The starting design was an 82-residue minibinder of four helices and one strand, set against a protein annotated as the Spc25 subunit of the kinetochore Ndc80 complex, from Halalkalicoccus jeotgali. All structures and binding outcomes here were predicted computationally, and none was measured.

Target: MAQKQVTQLELKRDRLARKSDALVENIENLESQLDEQGKLEARREEINADLEELRTCIERIEREAIEAFNMHMETVVDLLDYGNLARIWLEYRNPDGRRDATFELHVTHQTGDGTTYEDSVTHLSESEREVTGLVLALAGYLVHDVHEEIPFILLDSLGAIDSERIAQLVEYLEEYATYIVVALLPEDADALNEEYQRITAI

Starting design: DDEIIEELLKDENKVIFFSRDNLEKAIVQFEKFAKKNGGNSDFAFKIFEFLIEVQRGFRSGNEDDFEEYIKKLIKLRLEKIS

Here is the predicted structure of the unmutated complex.
């Protein structure tokens, strides 16, 4: 009787020891999983911080580019003195901090009494569109320092601009480009420096 | 052709006039010349060609989104910096 009870207690003790060993192994496995989760979470936070830093850098570069565009466009618009066209400028928009920023082109007119008003780009006349395209293209050329690698600027949209203003624009651009290629009617070319070369056939 | 442009660029003349009728031919010849002499300028040629496209797009009054021209210009600047 007593010896049978001791044997049963020894079997129960061995069963509980095996359960205990299994639980210890499970705890060790769970602790390893928690450690790995902690490492993955730390890496995720690091990646997110790097992405935020990169996004901030991209936004800064975009804003600086827009500021440079607007500065060059202001200079060119002032040189051209075209009609009542007072300003062409870019507005940077990134309303939710989203990566997909937008850029809005604005055109400002000034009436004879000095009043200014904003107009839609889609409402511009053909000649105003030519001038706007010219202004933006020249600003793009200058902002990207294209003159350092490509020795010429091409001007195609000058038909709406009087010859005196064309001459002033060309004089300004000589500071940047080695060669200035201009599409003109012959009468507009007469206002320019006669030292300039004319090519009538290619 | 190529010979005319090369001879012109040897002189100190900085301003070159074309009739508008010849402008398309002039663009092709200047791009060809610059590519021969541009060295590591593939990026600068992308910008140059795009700036011609901008001038033409605005002049035509096409129904393309003018905002898309500006987005492309900014994207090209990001490529330059990277």
């Amino acid at each position: 009787m007593a010896q049978k009870q001791v044997t049963q207690l020894e079997l129960k003790r061995d069963r509980l020891a095996r359960k205990s060993d299994a639980l210890v192994e499970n705890i060790e496995n769970l602790e390893s999983q928690l450690d790995e989760q902690g490492k993955l979470e730390a890496r995720r936070e690091e990646i997110n911080a790097d992405l935020e830093e990169l996004r901030t850098c991209i936004e800064r570069i975009e804003r600086e580019a827009i500021e440079a565009f607007n500065m060059h466009m202001e200079t060119v618009v002032d040189l051209l003195d075209y009609g009542n066209l007072a300003r062409i400028w870019l507005e940077y928009r990134n309303p939710d901090g989203r990566r997909d920023a937008t850029f809005e082109l604005h055109v400002t007119h000034q009436t004879g009494d000095g009043t200014t008003y904003e107009d839609s780009v889609t409402h511009l006349s053909e000649s105003e569109r030519e001038v706007t395209g010219l202004v933006l293209a020249l600003a793009g050329y200058l902002v990207h320092d294209v003159h350092e690698e490509i020795p010429f600027i091409l001007l195609d949209s000058l038909g709406a601009i009087d010859s005196e203003r064309i001459a002033q624009l060309v004089e300004y651009l000589e500071e940047y480009a080695t060669y200035i290629v201009v599409a003109l009617l012959p009468e507009d070319a007469d206002a320019l420096n006669e030292e300039y070369q004319r090519i009538t056939a290619i | 052709d190529d010979e005319i442009i090369e001879e012109l660029l040897k002189d100190e003349n900085k301003v070159i006039f074309f009739s508008r009728d010849n402008l398309e031919k002039a663009i092709v010849q200047f791009e060809k010349f610059a590519k021969k002499n541009g060295g590591n300028s593939d990026f600068a040629f992308k910008i140059f060609e795009f700036l011609i496209e901008v001038q033409r797009g605005f002049r035509s009054g096409n129904e393309d989104d003018f905002e898309e021209y500006i987005k492309k210009l900014i994207k090209l600047r990001l490529e330059k910096i990277s």

The binder's strand lay between two target segments, hydrogen bonding to the backbones of Ile180–Leu184 and Gln197–Ile199. Helix 1 rested near target Tyr179, and helix 2 covered target Phe152 and Leu154. Helix 3 ran along the target's Arg129–His144 helix, while helix 4 reached target Ile61, Phe69 and Phe103.

## Trial 1

The binder received Lys10→His/Asn13→Leu/Phe17→His/Ile74→Leu. Lys10 had no steady contact, Asn13 hydrogen bonded to target Gln197, Phe17 lay among target Val182, Leu184, Leu192 and Tyr196, and Ile74 touched target Ile66, Phe69 and Phe103.

The predicted effect on binding was negative. Leu13 gave up the hydrogen bond, His17 lost target Tyr196 and Leu74 lost target Phe69. Any of these could have been responsible.

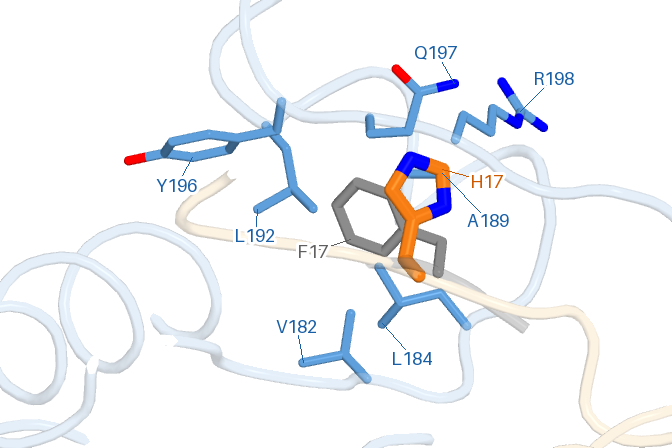
Phe17→His beside target Val182, Leu184 and Tyr196, with the old side chain gray, the new one orange and target residues blue. Here and below, any dashes link polar atoms that lie close in one sampled model; some don't hold up in repeat predictions, and the text doesn't count them.

## Trial 2

In Phe18→Ile/Asn22→Asp, the binder's old phenylalanine touched target Val181, Ile199 and Ile202, and its asparagine hydrogen bonded to the backbone of target Thr200.

The binder's predicted hold tightened, and this design became the incumbent, the best so far. Ile18 kept its backbone pairing and sat against target Val181 and Ala183, while Asp22 had no steady contact. Binder Arg20 gained a backbone hydrogen bond with target Leu184. Beta-branched isoleucine suits strands and may have steadied the pairing.

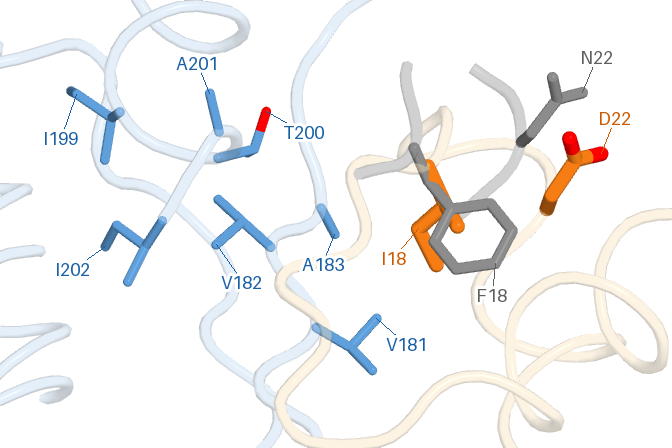
Phe18→Ile and Asn22→Asp near target Val181, Ala183 and Thr200.

## Trial 3

The replacements were Arg20→Asn/Phe30→Tyr/Phe33→Val/Phe58→Tyr. Binder Arg20 formed a salt bridge with target Asp156, Phe30 and Phe33 met target Phe152, and Phe58 nestled among target Leu105, Thr132, Gly133 and Leu136.

The variant was dropped, with weaker predicted binding. Asn20 could not form the salt bridge, and Tyr58 lost both target leucines, perhaps because its hydroxyl fitted poorly in that nonpolar site.

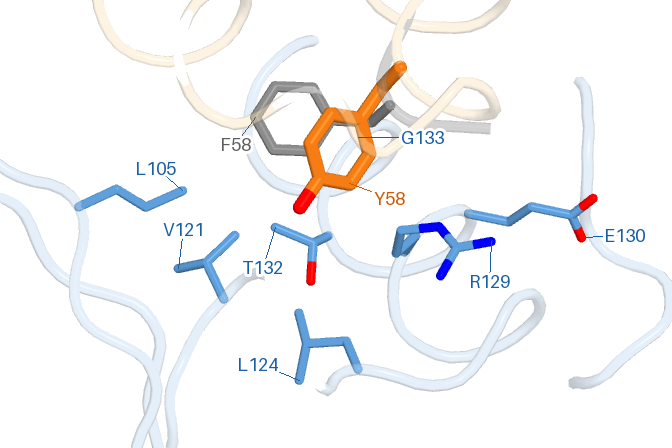
Phe58→Tyr among target Leu105, Thr132 and Gly133.

## Trial 4

Phe17→Met/Ser60→Asp altered a binder ring lying against target Val182, Leu184 and Tyr196, and a serine that grazed target Arg129.

The computed effect on binding was neutral, so the incumbent stayed. Met17 reached target Leu192, Tyr196 and Arg198 and paired with the backbone of Gln197 and Ile199. Asp60 made no steady contact. Position 17 apparently did not need a ring.

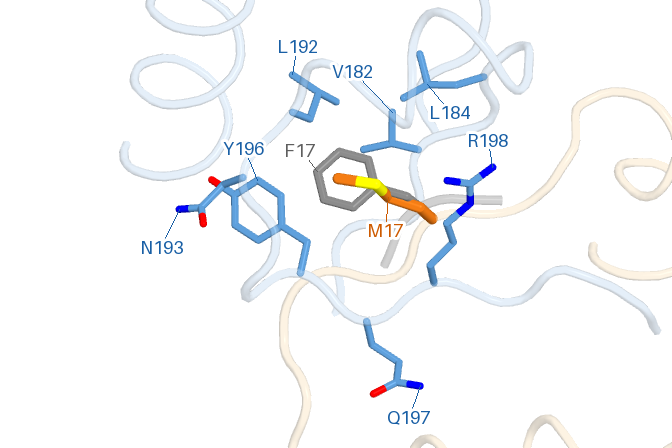
Phe17→Met near target Leu192, Tyr196 and Arg198.

## Trial 5

This trial made Arg20→Tyr/Gly39→Ser/Arg59→Leu/Glu63→Asp. Both binder arginines formed salt bridges with target Asp156, Gly39 brushed target Glu149, and Glu63 touched target Thr122.

The modelled hold loosened. Tyr20 and Ser39 found hydrogen bonds to the target backbone, but Leu59 lost steady contact and Asp63 only skimmed target Thr122. Removing both positive partners of target Asp156 plausibly outweighed the gains.

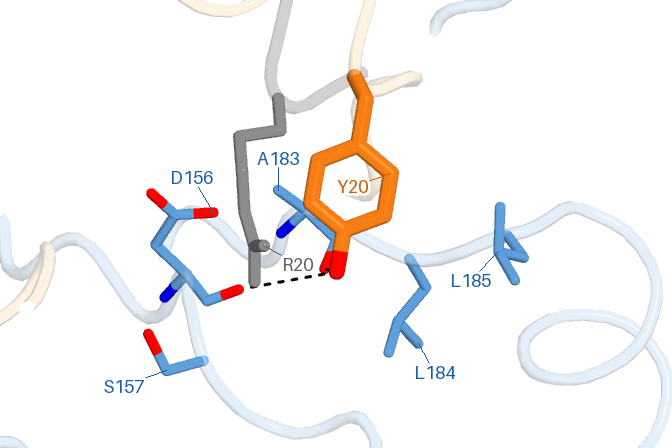
Arg20→Tyr beside target Asp156, Ala183 and Leu185.

## Trial 6

Next came Glu7→Ala/Phe30→Ile/Glu63→Gly/Lys80→Arg. Binder Glu7 had no steady contact, Phe30 touched target Phe152 and Val181, Glu63 met target Thr122, and Lys80 bonded to the target's His144 backbone and Asp145 side chain.

The variant was a keeper, predicted to bind better, and became the incumbent. Ile30 retained only target Phe152, Arg80 kept the backbone bond, and Ala7 and Gly63 touched little or nothing. Binder Ile5 and Leu8 now also reached target Phe152, suggesting that the smaller residue at 30 let helix 1 settle closer.

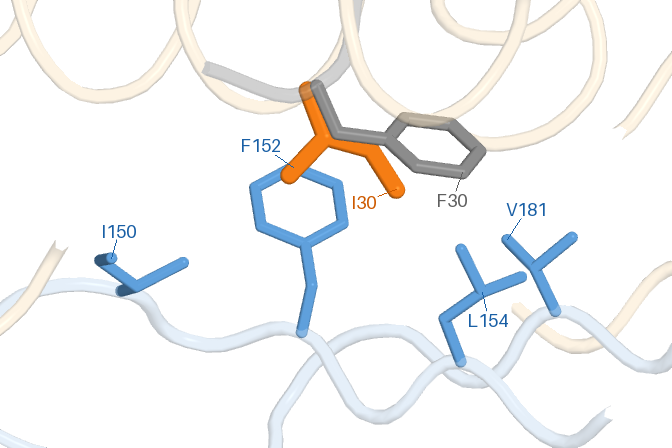
Phe30→Ile near target Phe152, Leu154 and Val181.

## Trial 7

Leu23→Ala/Arg59→Ala shortened two binder side chains. Leu23 lay against target Leu154 and Asp156, while Arg59 touched target Glu130 and formed a salt bridge with Asp156.

The predicted effect was neutral, and neither replacement was kept. Ala23 made only faint contacts, and Ala59 still met target Glu130. Binder Arg56 took up a salt bridge with target Asp156, which may have compensated.

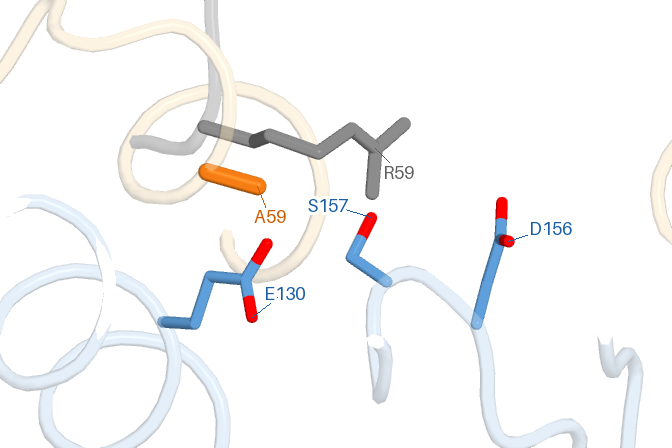
Arg59→Ala beside target Glu130, Asp156 and Ser157.

## Trial 8

The binder received Phe17→Val/Leu51→Gln/Arg59→Ala/Glu67→Asp. Phe17 touched target Val182, Leu184 and Tyr196, and Leu51 touched target Ala137, Gly140 and Tyr141. Arg59 paired with target Asp156, and Glu67 grazed target Thr102 and Phe103.

The predicted hold was essentially unchanged, and the incumbent stood. Val17 made backbone bonds with target Gln197 and Ile199, and Asp67 bonded to the backbone of target Phe103. These may have offset the lost salt bridge and Gln51's loss of target Gly140.

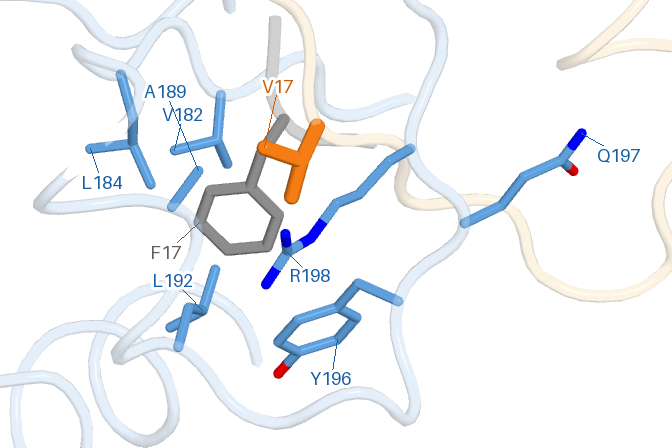
Phe17→Val near target Leu184, Gln197 and Arg198.

## Trial 9

Asp11→Glu/Asp22→Tyr changed two binder loop residues. Asp11 had no steady contact, and Asp22 brushed target Ile202.

The variant brought no predicted gain or loss and was set aside. Glu11 skimmed target Gln197, while Tyr22 spread over target Thr200, Ala201 and Ile202 and bonded to the last one's backbone. Extra contact at the target's chain end seemed to be worth little.

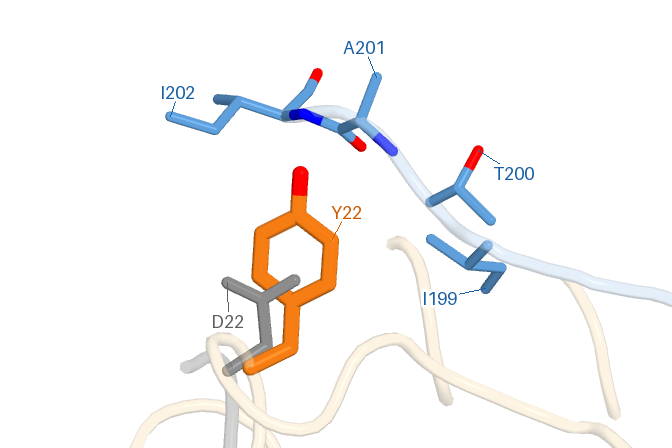
Asp22→Tyr beside target Thr200, Ala201 and Ile202.

## Trial 10

In Ile18→Asn/Ala34→Ser, the binder's isoleucine touched target Val181 and Ala183 and paired with the backbone of Val182 and Leu184. Its alanine met target Ile150.

The computed effect on binding was negative. The strand shifted: Asn18 lay by target Pro186 and Thr200, and binder Ile16 lost its backbone bond with target Ile180. Ser34 made only light contacts. A polar residue at 18 probably could not anchor the strand on its nonpolar patch.

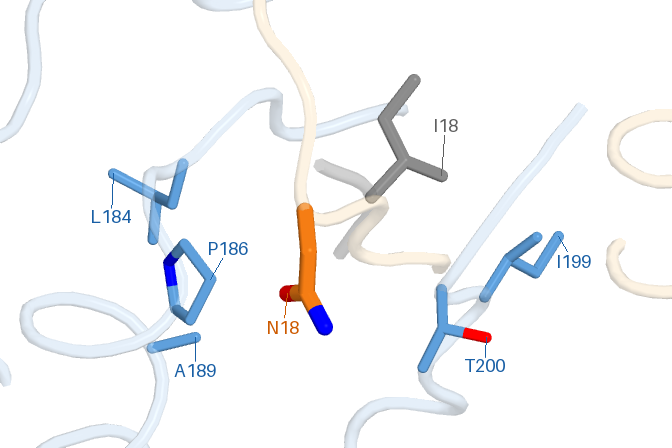
Ile18→Asn near target Pro186, Ile199 and Thr200, with the old binder laid onto the new pose.

## Trial 11

The replacements were Leu8→Met/Phe17→Leu/Ile30→Asp/Phe58→His. Binder Leu8 and Ile30 shared target Phe152, Phe17 touched target Val182, Leu184 and Tyr196, and Phe58 sat between target Leu105 and Leu136.

The predicted hold loosened greatly. The binder could not be placed reliably, so no new contacts could be read. On chemical grounds, the likeliest causes were a charge at 30 and a polar ring at 58, both facing nonpolar surface.

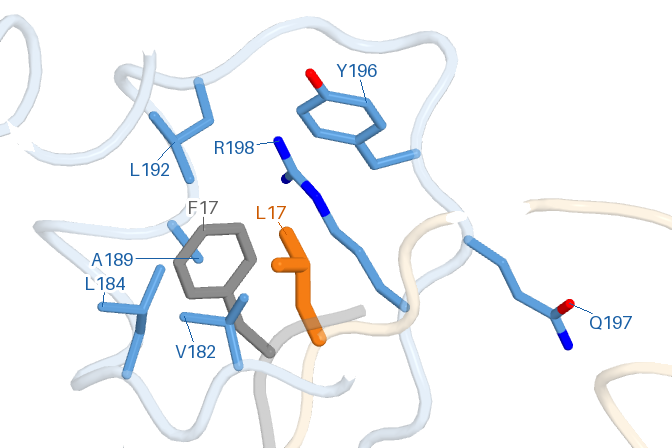
Phe17→Leu with target Val182, Leu184 and Tyr196.

## Trial 12

This trial made Glu3→Leu/Leu23→Phe/Ser41→His/Leu73→Met. Binder Glu3 touched target Ile202, Leu23 met target Leu154 and Asp156, Ser41 met target Glu149, and Leu73 contacted target Phe69 and His144.

The variant was predicted to bind worse and was dropped. All four positions kept their partners, with Phe23 adding target Ala183 and Met73 adding target Gly140. Binder Leu9, Ala34 and Ile52 lost contacts elsewhere, but the contacts gave no clear explanation.

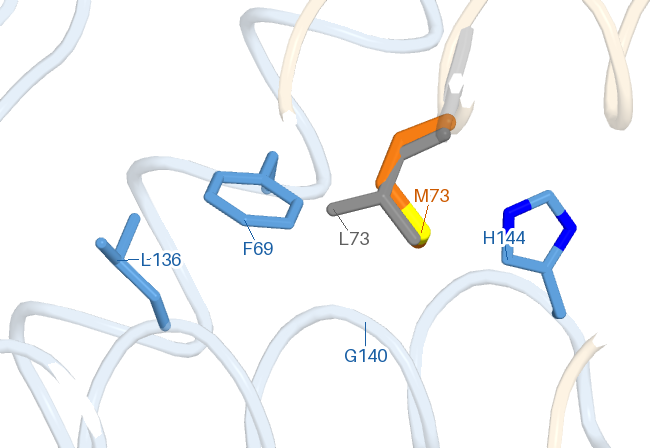
Leu73→Met among target Phe69, Gly140 and His144.

## Trial 13

Next came Ile16→Ala/Phe17→Val/Phe66→Met/Lys71→Gln. Binder Ile16 touched target Val181, Phe17 touched target Val182, Leu184 and Tyr196, Phe66 met target Leu105, and Lys71 met target Phe103.

The predicted effect was positive, making this design the incumbent. Ala16 kept its backbone bonds with target Ile180 and Val182, while Val17 added bonds with target Gln197 and Ile199. Met66 reached target Val121 and Arg129, and Gln71 bonded to the backbone of target Phe103. Smaller side chains may have helped the strand pair on both edges, though Val17 had also appeared in neutral trial 8.

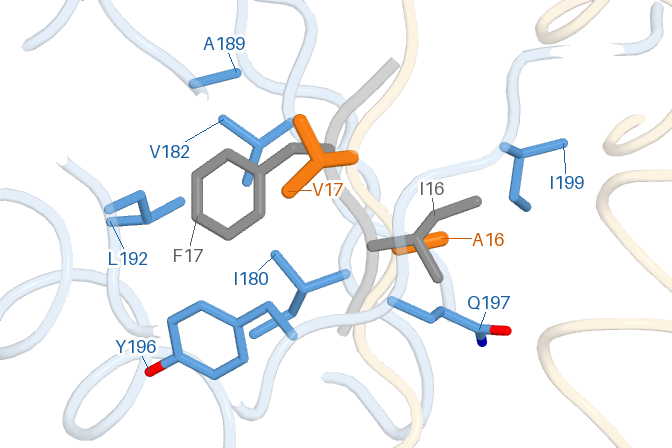
Phe17→Val and Ile16→Ala near target Ile180, Val182, Gln197 and Ile199.

## Trial 14

The binder received Ala16→Asn/Ile18→Lys/Phe33→Leu/Ala44→Ser. Ala16 and Ile18 paired with the backbone of target Ile180, Val182 and Leu184, Phe33 touched target Phe152, and Ala44 met target Glu149 and Ile150.

The modelled hold loosened sharply. Leu33 and Ser44 kept their partners, but the strand slipped out of register. Binder Asn13 now paired with target Ile180, and Lys18 touched only target Thr200. As in trial 10, losing the nonpolar anchor at 18 was a likely cause.

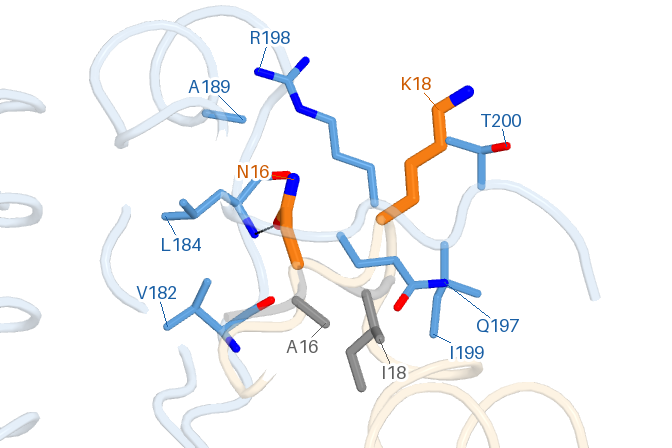
Ala16→Asn and Ile18→Lys near target Val182, Leu184 and Thr200.

## Trial 15

The replacements were Ile30→Phe/Phe33→Tyr/Ile74→Leu/Arg80→Tyr. Binder Ile30 and Phe33 touched target Phe152, and Ile74 sat among target Ile66, Phe69, Leu90 and Phe103. Arg80 bonded to the target's His144 backbone and Glu149 side chain.

The variant was dropped for weaker predicted binding. The rings at 30 and 33 gained contacts, but Leu74 kept only target Phe103, and Tyr80 lost both polar links. Helix 4 probably sat less securely, echoing Leu74's poorer fit in trial 1.

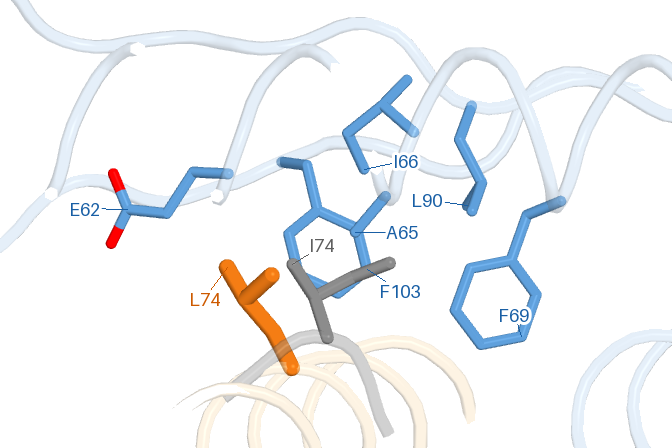
Ile74→Leu among target Ile66, Phe69, Leu90 and Phe103.

## Trial 16

This trial made Asp11→Asn/Ala16→Tyr/Val17→Tyr/Leu76→Tyr. Binder Asp11 touched target Gln197, Ala16 and Val17 paired with the flanking target segments, and Leu76 grazed target His144.

The computed effect was neutral, and the incumbent remained. Asn11 hydrogen bonded to target Gln197, Tyr17 added target Val182, Leu192 and Tyr196, and Tyr76 stayed peripheral. Both strand tyrosines preserved the backbone pairing, which seemed to matter more than their size.

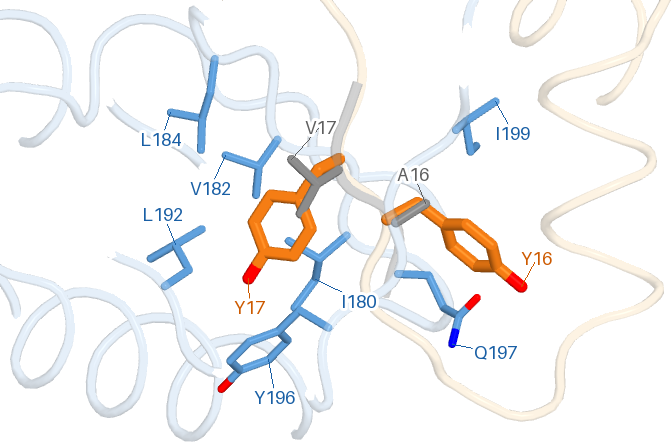
Val17→Tyr and Ala16→Tyr near target Val182, Leu192, Tyr196 and Ile199.

## Trial 17

Next came Asp11→Ala/Ile30→Leu/Phe45→Met/Leu51→Ile. Binder Asp11 touched target Gln197, Ile30 met target Phe152, Phe45 met target Ile150, and Leu51 lay against target Ala137, Gly140 and Tyr141.

The predicted hold loosened. Ala11 only brushed its partner, Leu30 added target Val181, and Met45 kept its contact. Ile51 lost target Gly140, but so had Gln51 in neutral trial 8, leaving the cause unclear.

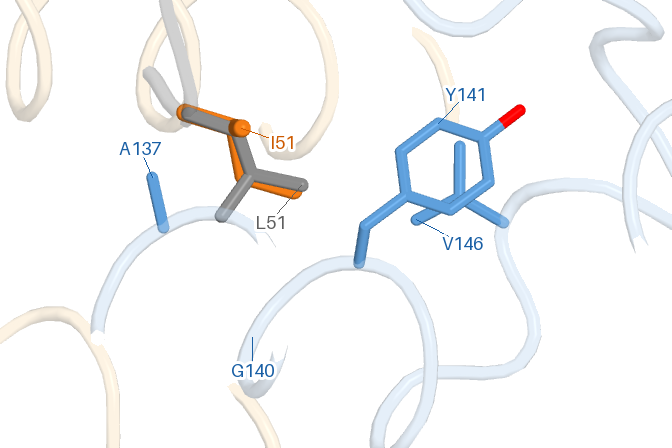
Leu51→Ile beside target Ala137, Gly140 and Tyr141.

## What the predictions favored

The best design came from trial 13 and also carried the replacements of trials 2 and 6. It was predicted to bind far better than the start, with a confidently modelled interface.

Final design: DDEIIEALLKDENKVAVISRDDLEKAIVQIEKFAKKNGGNSDFAFKIFEFLIEVQRGFRSGNGDDMEEYIQKLIKLRLERIS

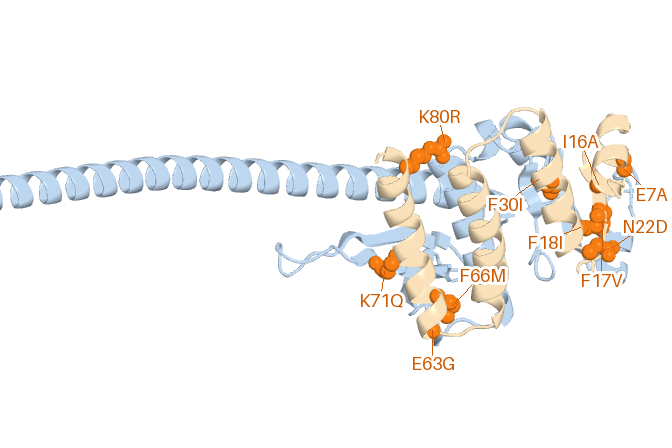
The final complex, with the target pale blue, the binder pale orange and side chains that differ from the start as orange spheres.

Replacements always came in groups, so preferences at single positions are inferences. The predictions favored a binder strand paired on both edges and anchored by isoleucine at 18 against target Val181 and Ala183. Binder positions 16 and 17 tolerated small or large side chains while that pairing survived.

Beyond the strand, they favored nonpolar binder residues around target Phe152, notably Leu8, Ile30 and Phe33. Binder Phe58 suited the site between target Leu105 and Leu136, and Ile74 suited the one beside target Phe69 and Phe103. Target Asp156 was best served by nearby positive charge, with binder Arg20 apparently harder to spare than Arg59. Binder Arg80 supplied polar links to target His144 and Glu149.

The predictions argued against polar or charged side chains at binder positions 18, 30 and 58, leucine at 74, and leaving target Asp156 without a partner. Extra bulk at the edge of the interface brought no predicted gain.